Interviewer: The target is recombination endonuclease VII: MLLKNISKRLIVVEDKKIIPGYFAEVSDTYAAHPVVIDMIANKELEKVENCKDAATISEETGNGQGSEEVDFKDMKVSELETYASEHGIDLTGAKTKEEKIALIKANESN

The starting design is a 78-residue minibinder: GLRLISSNVEVDPKYDYILVEFIFEFDGKLYDAEVERLQGILTYDVWDVKTGRRVQLFDAAEIIFLEVLRLNGIPPPN

Backbone model:
């Protein structure tokens, strides 16, 4: 399976270093890897099986039009933890950066 | 040169998780980096400290990341 790195971070899967905008072929084991699947769902990796399917990312469903959105993916985990503390957001149960971002975003939608 | 300025390491072996945050100097400039490893999957992110913008200094960040692991007694990824 081909994975394209559509994030701005270096992603290393199966010892393959995928630079932003590049792709690598990974085994079926890594195609089914829970972390890889989550990265595809979060639009950090793109599964390149069919160019038409891969190309559906051009226009996001921009519902909810947040007028002032802080890009939490640009922040370090330590900065996210500080932000959450300052805003009274409990990160209990979140282990990874993406889980912490999800909790912060869920809290701010209230 | 290339040198480590400061670092912070978080390990959660229950989830096979390592997070390393560090500041390093390369060619007279300061860079801020974050490396997250979850279940064998790694991500590297590097920022220019002065401008706050992302840079693709991944080779330098990898060298420092491995040094931080060594200093903390954590085996390097193989």
């Amino acid at each position: 399976m081909l994975l394209k790195n559509i994030s701005k971070r270096l992603i290393v899967v199966e010892d393959k270093k995928i630079i932003p905008g590049y792709f690598a072929e990974v085994s079926d084991t890594y195609a089914a890897h829970p972390v890889v699947i989550d990265m595809i769902a979060n639009k950090e990796l793109e599964k390149v099986e069919n160019c038409k399917d891969a190309a559906t990312i051009s226009e996001e469903t921009g519902n909810g039009q947040g007028s002032e959105e802080v890009d939490f993916k640009d922040m370090k985990v330590s900065e996210l933890e500080t932000y959450a503390s300052e805003h009274g957001i409990d990160l209990t149960g979140a282990k990874t950066k993406e889980e912490k971002i999800a909790l912060i975003k869920a809290n701010e939608s209230n | 040169g290339l040198r480590l300025i400061s670092s912070n390491v978080e390990v959660d072996p229950k989830y096979d998780y390592i997070l390393v945050e560090f500041i390093f100097e390369f060619d007279g400039k300061l860079y801020d980096a974050e490396v997250e490893r979850l279940q064998g999957i790694l991500t590297y992110d590097v920022w220019d400290v002065k401008t706050g913008r992302r840079v693709q200094l991944f080779d330098a960040a990898e060298i420092i990341f491995l040094e931080v692991l060594r200093l903390n007694g954590i085996p390097p990824p193989n």

Where do they meet?

Designer: The binder's fourth strand pairs with target L10 and V12, while its sheet faces target R9, K76, V77 and K97, a largely basic surface. All structures and outcomes here are computed, not measured.

Interviewer: What do the binder mutations E34R, L42I, T43E and E62Q do?

Designer: They are predicted to weaken binding greatly. Binder E34 forms a salt bridge with target K97, whereas arginine finds no steady partner, plausibly repelled by the lysines. The binder shifts, despite a new bridge from its E43 to target R9.

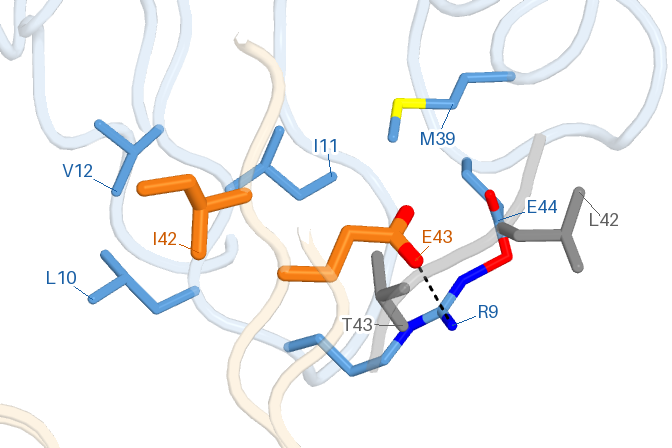
T43E and L42I near target R9, V12 and M39, with old side chains gray, new ones orange and target residues blue. Each close-up shows one of several predicted models, with close polar atoms joined by dashes; the description keeps to bonds found in a majority of the models.

Interviewer: And D32K, L38I, T43V and F58Y?

Designer: Predicted binding is about unchanged, so the start stays. Binder position 32 loses its salt bridge to target K76, but the binder shifts and its E36 pairs with target R9, perhaps compensating.

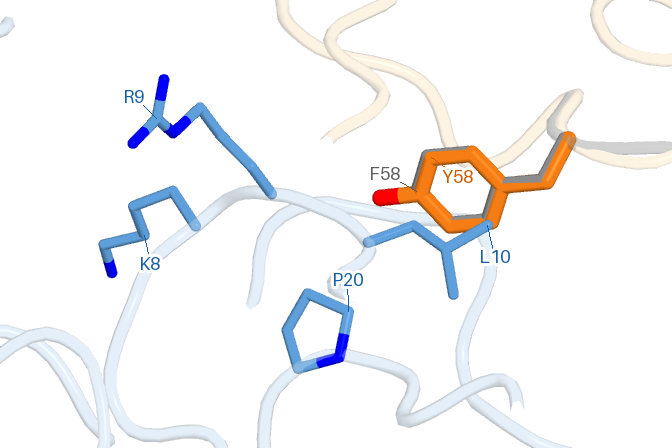
F58Y near target L10 and P20, with the old binder laid onto the new pose.

Interviewer: What about Y15K, E21D, L42P and K50E?

Designer: The mutant is about as likely to bind, by the model, and is not kept. Binder K15 gains a salt bridge to target E99, while the shorter D21 loses a hydrogen bond to target S78. Proline preserves the backbone bond to target V12, presumably through its carbonyl.

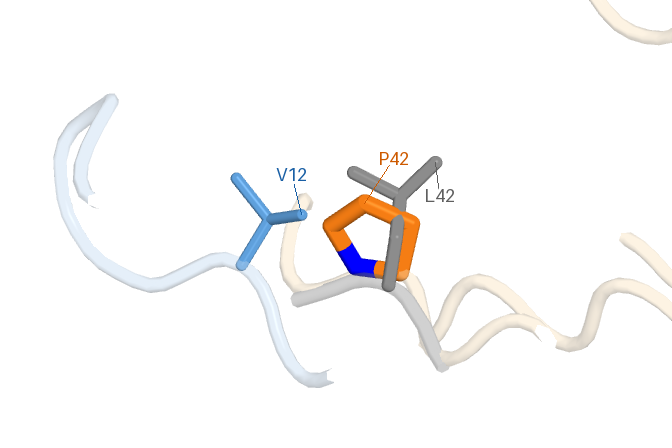
L42P beside target V12.

Interviewer: And E21D, Q39L, L42K and I63E?

Designer: Predicted binding holds level, leaving the start in place. Binder positions 39 and 42 bond to target H33 and V12 through the backbone, which may explain their tolerance.

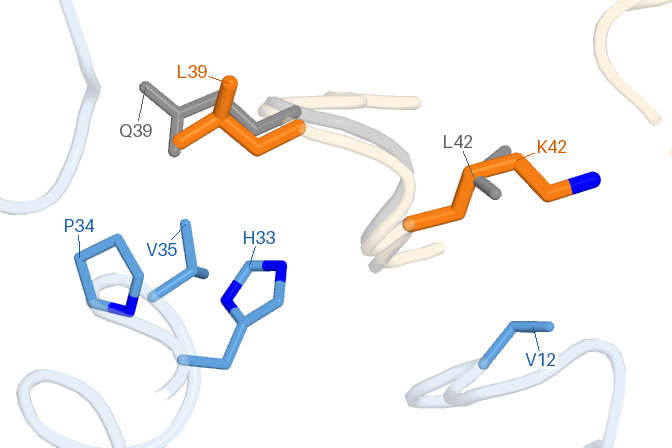
L42K and Q39L near target V12, H33 and V35.

Interviewer: How do Y15L, F22A, D32E and E62I fare?

Designer: They make little predicted difference and are dropped. Binder E32 keeps the salt bridge to target K76, while I62 trades a bridge to target K17 for packing against target L10 and K17.

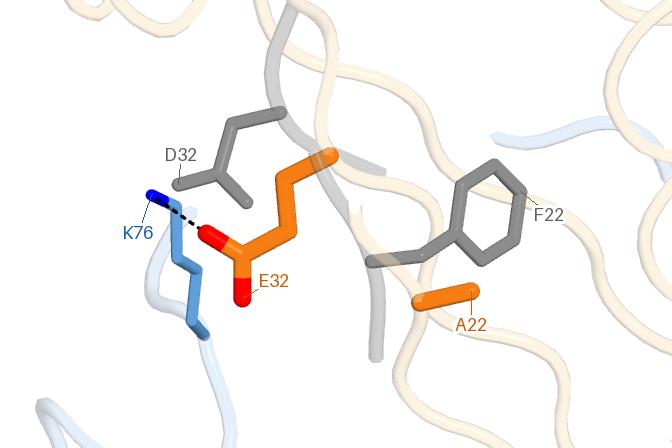
D32E and F22A, shown with target K76.

Interviewer: What of E10P, L19Y, E36N and R54E?

Designer: These are predicted to improve binding, and the mutant becomes the running best. Binder Y19 adds a hydrogen bond to the backbone of target V77, N36 bonds to target E98, and P10 removes an acid near target E81. Those gains may outweigh losing the salt bridge from binder R54 to target D74.

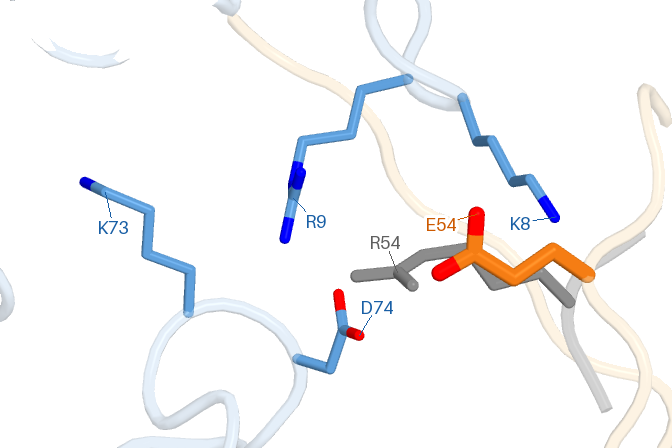
R54E near target K8 and D74.

Interviewer: And Y19F with Y44F?

Designer: Removing both hydroxyls is predicted to impair binding. Binder F44 keeps its contacts with target L10, but F19 lets go of target V77 and the binder shifts. That points to the hydroxyl at 19, without isolating it.

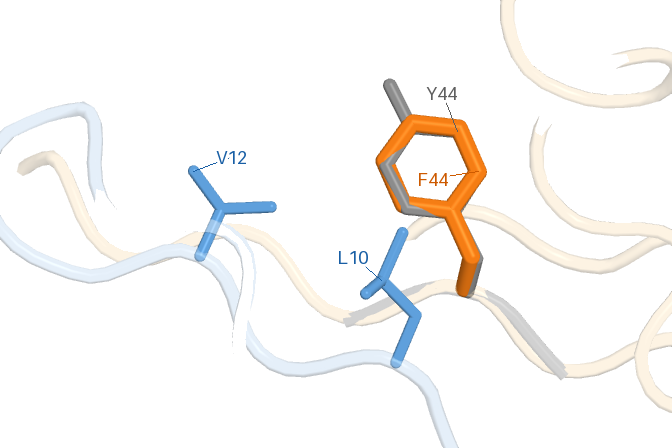
Y44F beside target L10 and V12.

Interviewer: What about G52N and F58Y?

Designer: This mutant is less likely to bind, by the model. Binder Y58 still rests on target L10 and P20 but leaves target R9, and binder Q56 leaves P20. Position 52 has no steady contact either way, so the contacts cannot reveal its share.

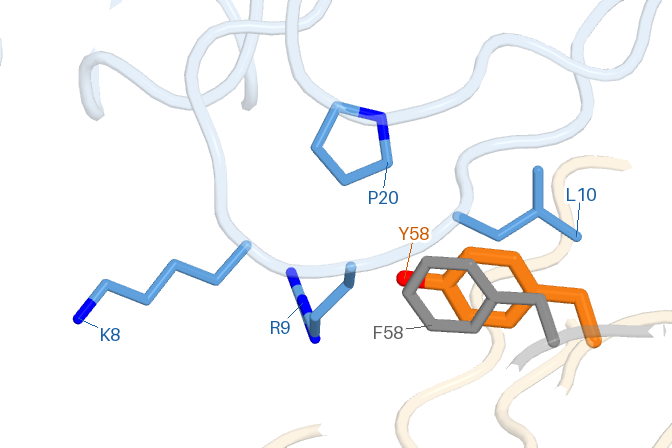
F58Y near target R9, L10 and P20.

Interviewer: And Y19M, E34I, D45N and F58L?

Designer: They are predicted to diminish binding sharply. No reliable arrangement emerges, so I can only suspect the loss of the binder's Y19 hydroxyl and of the acids pairing with target K97 and R9.

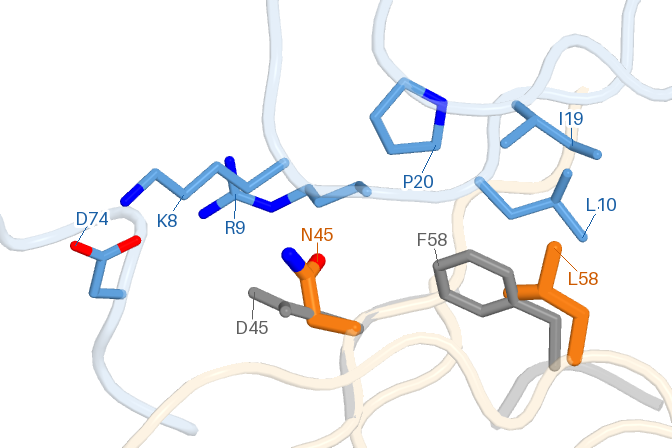
F58L and D45N near target R9, L10 and P20, with the mutant laid onto the earlier pose.

Interviewer: How about P10E, Q39K, L42V and F58Y?

Designer: This set is predicted to boost binding and becomes the running best. Binder E10 now forms a salt bridge with target K100, K39 and V42 retain their backbone bonds, and L38 gains contact with target E98. F58Y has now accompanied neutral, losing and winning sets, so its own effect is unclear.

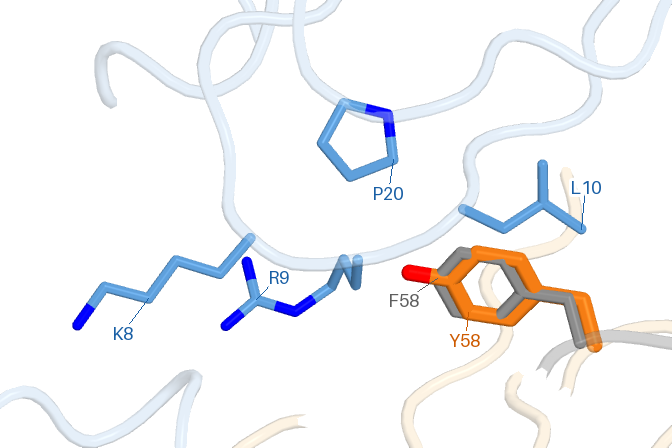
F58Y beside target R9, L10 and P20.

Interviewer: What do Y19K, T43I, D45N and Y58F do?

Designer: The mutant is far less likely to bind, by the model. Binder K19 loses target V77, and neutral N45 touches target R9 without a salt bridge. The binder shifts, also giving up the bridge to target K100.

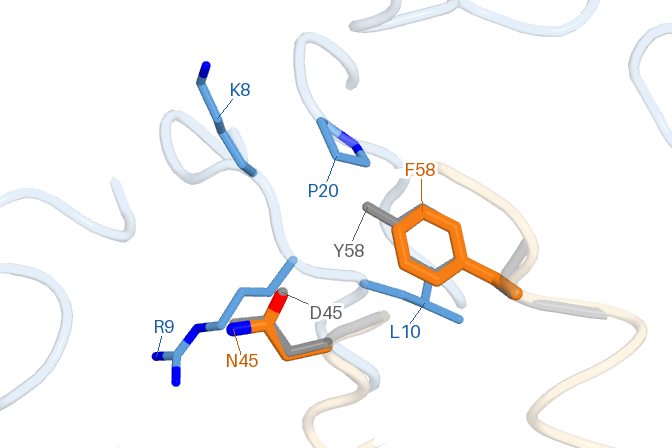
Y58F and D45N near target R9, L10 and P20, with the old binder laid onto the new pose.

Interviewer: And E10D, E34K, Q56E and Y58E?

Designer: They are predicted to impair binding severely. The binder cannot be placed with confidence. Plausibly, lysine at 34 repels target K76 and K97, and glutamate at 58 suits the nonpolar target L10 and P20 poorly.

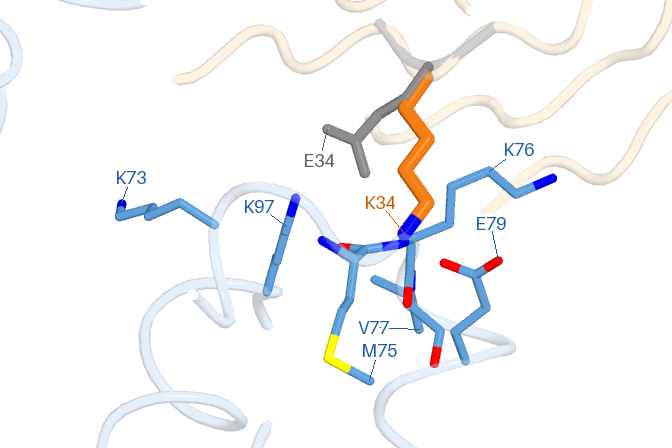
E34K near target K76 and K97, with the mutant laid onto the earlier pose.

Interviewer: What about E34N with E54L?

Designer: The pair is predicted to weaken binding. Binder N34 still touches target K76 but loses the bridge to K97. Removing the binder's acid beside target D74 apparently does not make up for it.

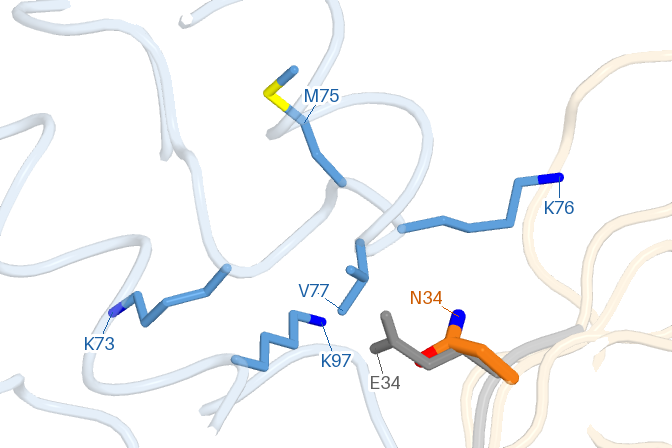
E34N near target K76 and K97.

Interviewer: And Y44V with E54R?

Designer: Together they are predicted to strengthen binding, giving a new running best. Binder R54 turns a like-charge encounter with target D74 back into a salt bridge, though it sits near target K8 and R9. Binder V44 gives up packing on target V12 but keeps its backbone bond to L10, so the ring seems dispensable.

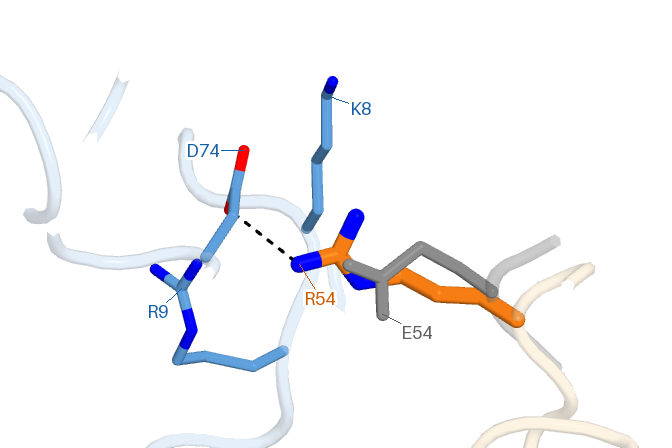
E54R near target K8, R9 and D74.

Interviewer: How do E34S, V42P, W47F and R54K fare?

Designer: Binding becomes far less likely, by the model, with no dependable placement to inspect. Proline at 42 is tolerated in an earlier mutant, so I suspect the missing acid at 34, though the other changes may contribute.

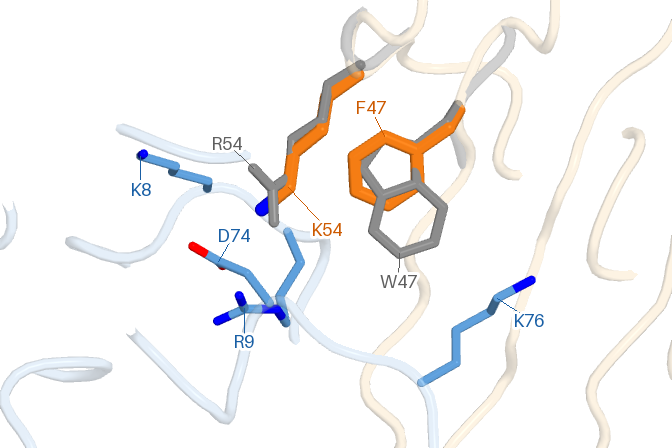
R54K and W47F near target K8, D74 and K76, with the mutant laid onto the earlier pose.

Interviewer: What of E10Y and E34Y?

Designer: They are predicted to diminish binding. Neither tyrosine settles against the target, the bridge to target K97 disappears, and the binder shifts. Aromatic bulk seems a poor substitute for charge here.

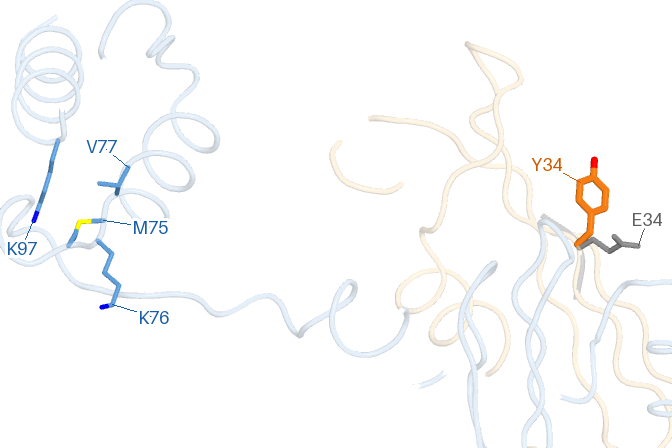
E34Y near target K76, V77 and K97.

Interviewer: And Y19W, L38Y, R54Y and Q56M?

Designer: These are predicted to weaken binding considerably. Binder Y38 and M56 add packing, on target K95 and on target I19 and P20 respectively. But W19 loses the hydrogen bond to target V77, and Y54 the bridge to target D74, suggesting that packing does not replace those polar links.

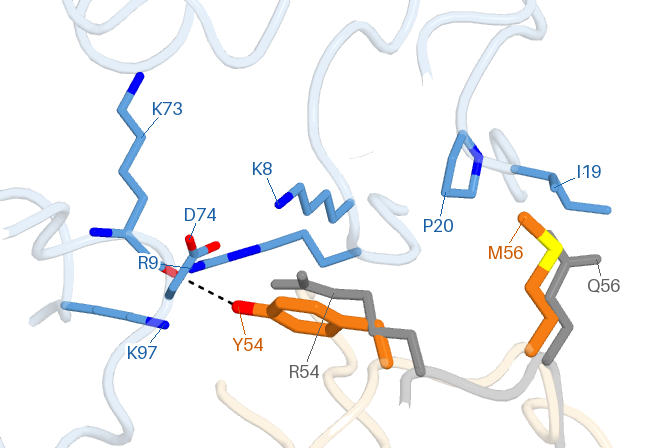
R54Y and Q56M near target K8, I19, P20 and D74.

Interviewer: What about V42L and D45G?

Designer: The pair is predicted to impair binding. Binder L42 keeps the same contacts with target V12, whereas G45 loses the salt bridge to target R9, making it the likelier cause even though binder E34 picks up R9. Glycine may also loosen the strand.

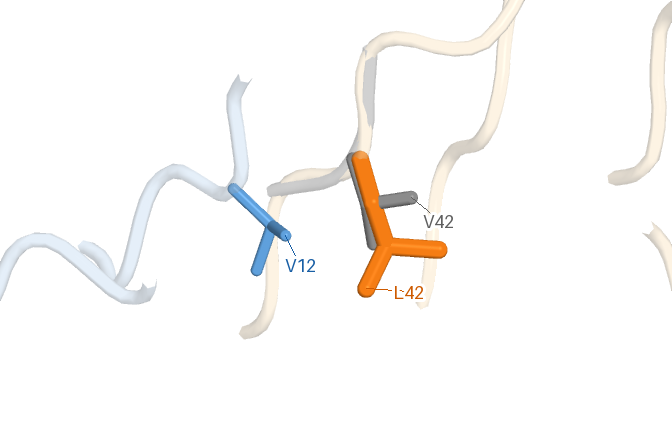
V42L beside target V12.

Interviewer: And D12W, E21D, K39A and T43W?

Designer: By the model, this mutant is much less likely to bind. Binder D21 bridges to target K76 but loses the hydrogen bonds to V77 and S78, and binder A39 stops packing on target V35. E21D is tolerated in earlier mutants, so the bulky W43, now reaching target M39, may share the blame.

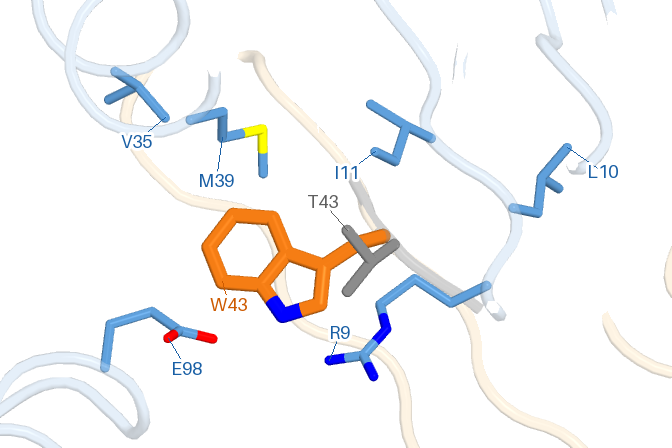
T43W near target R9 and M39.

Interviewer: Which design comes out best overall?

Designer: The one that gains Y44V and E54R: GLRLISSNVEVDPKYDYIYVEFIFEFDGKLYDAEVNRLKGIVTVDVWDVKTGRRVQLYDAAEIIFLEVLRLNGIPPPN

It is predicted to bind far better than the start, with a confidently modelled interface. Its net mutations are L19Y, E36N, Q39K, L42V, Y44V and F58Y.

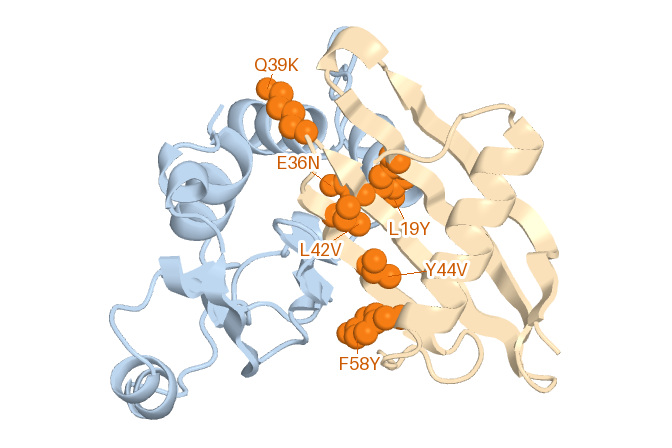
The final complex, with the target pale blue, the binder pale orange and side chains that differ from the start as orange spheres.

Interviewer: So what does this target want from a binder?

Designer: The predictions favor a paired strand surrounded by matched charges, though mutations come in groups, so individual roles are inferred. Binder positions 42 and 44 bond through the backbone to target V12 and L10, and valine serves at both. Binder I41, never varied, fills a patch around target V13, Y30 and V35, and an aromatic ring at 58 covers target L10 and P20.

They also favor glutamate at binder 34 for target K97, aspartate at 45 for target R9, tyrosine at 19 for the backbone of target V77, and probably arginine at 54 for target D74. Avoid removing those acids or replacing that tyrosine, since every mutant that does so has weaker predicted binding, and be wary of adding bulk at the cost of a hydrogen bond or salt bridge.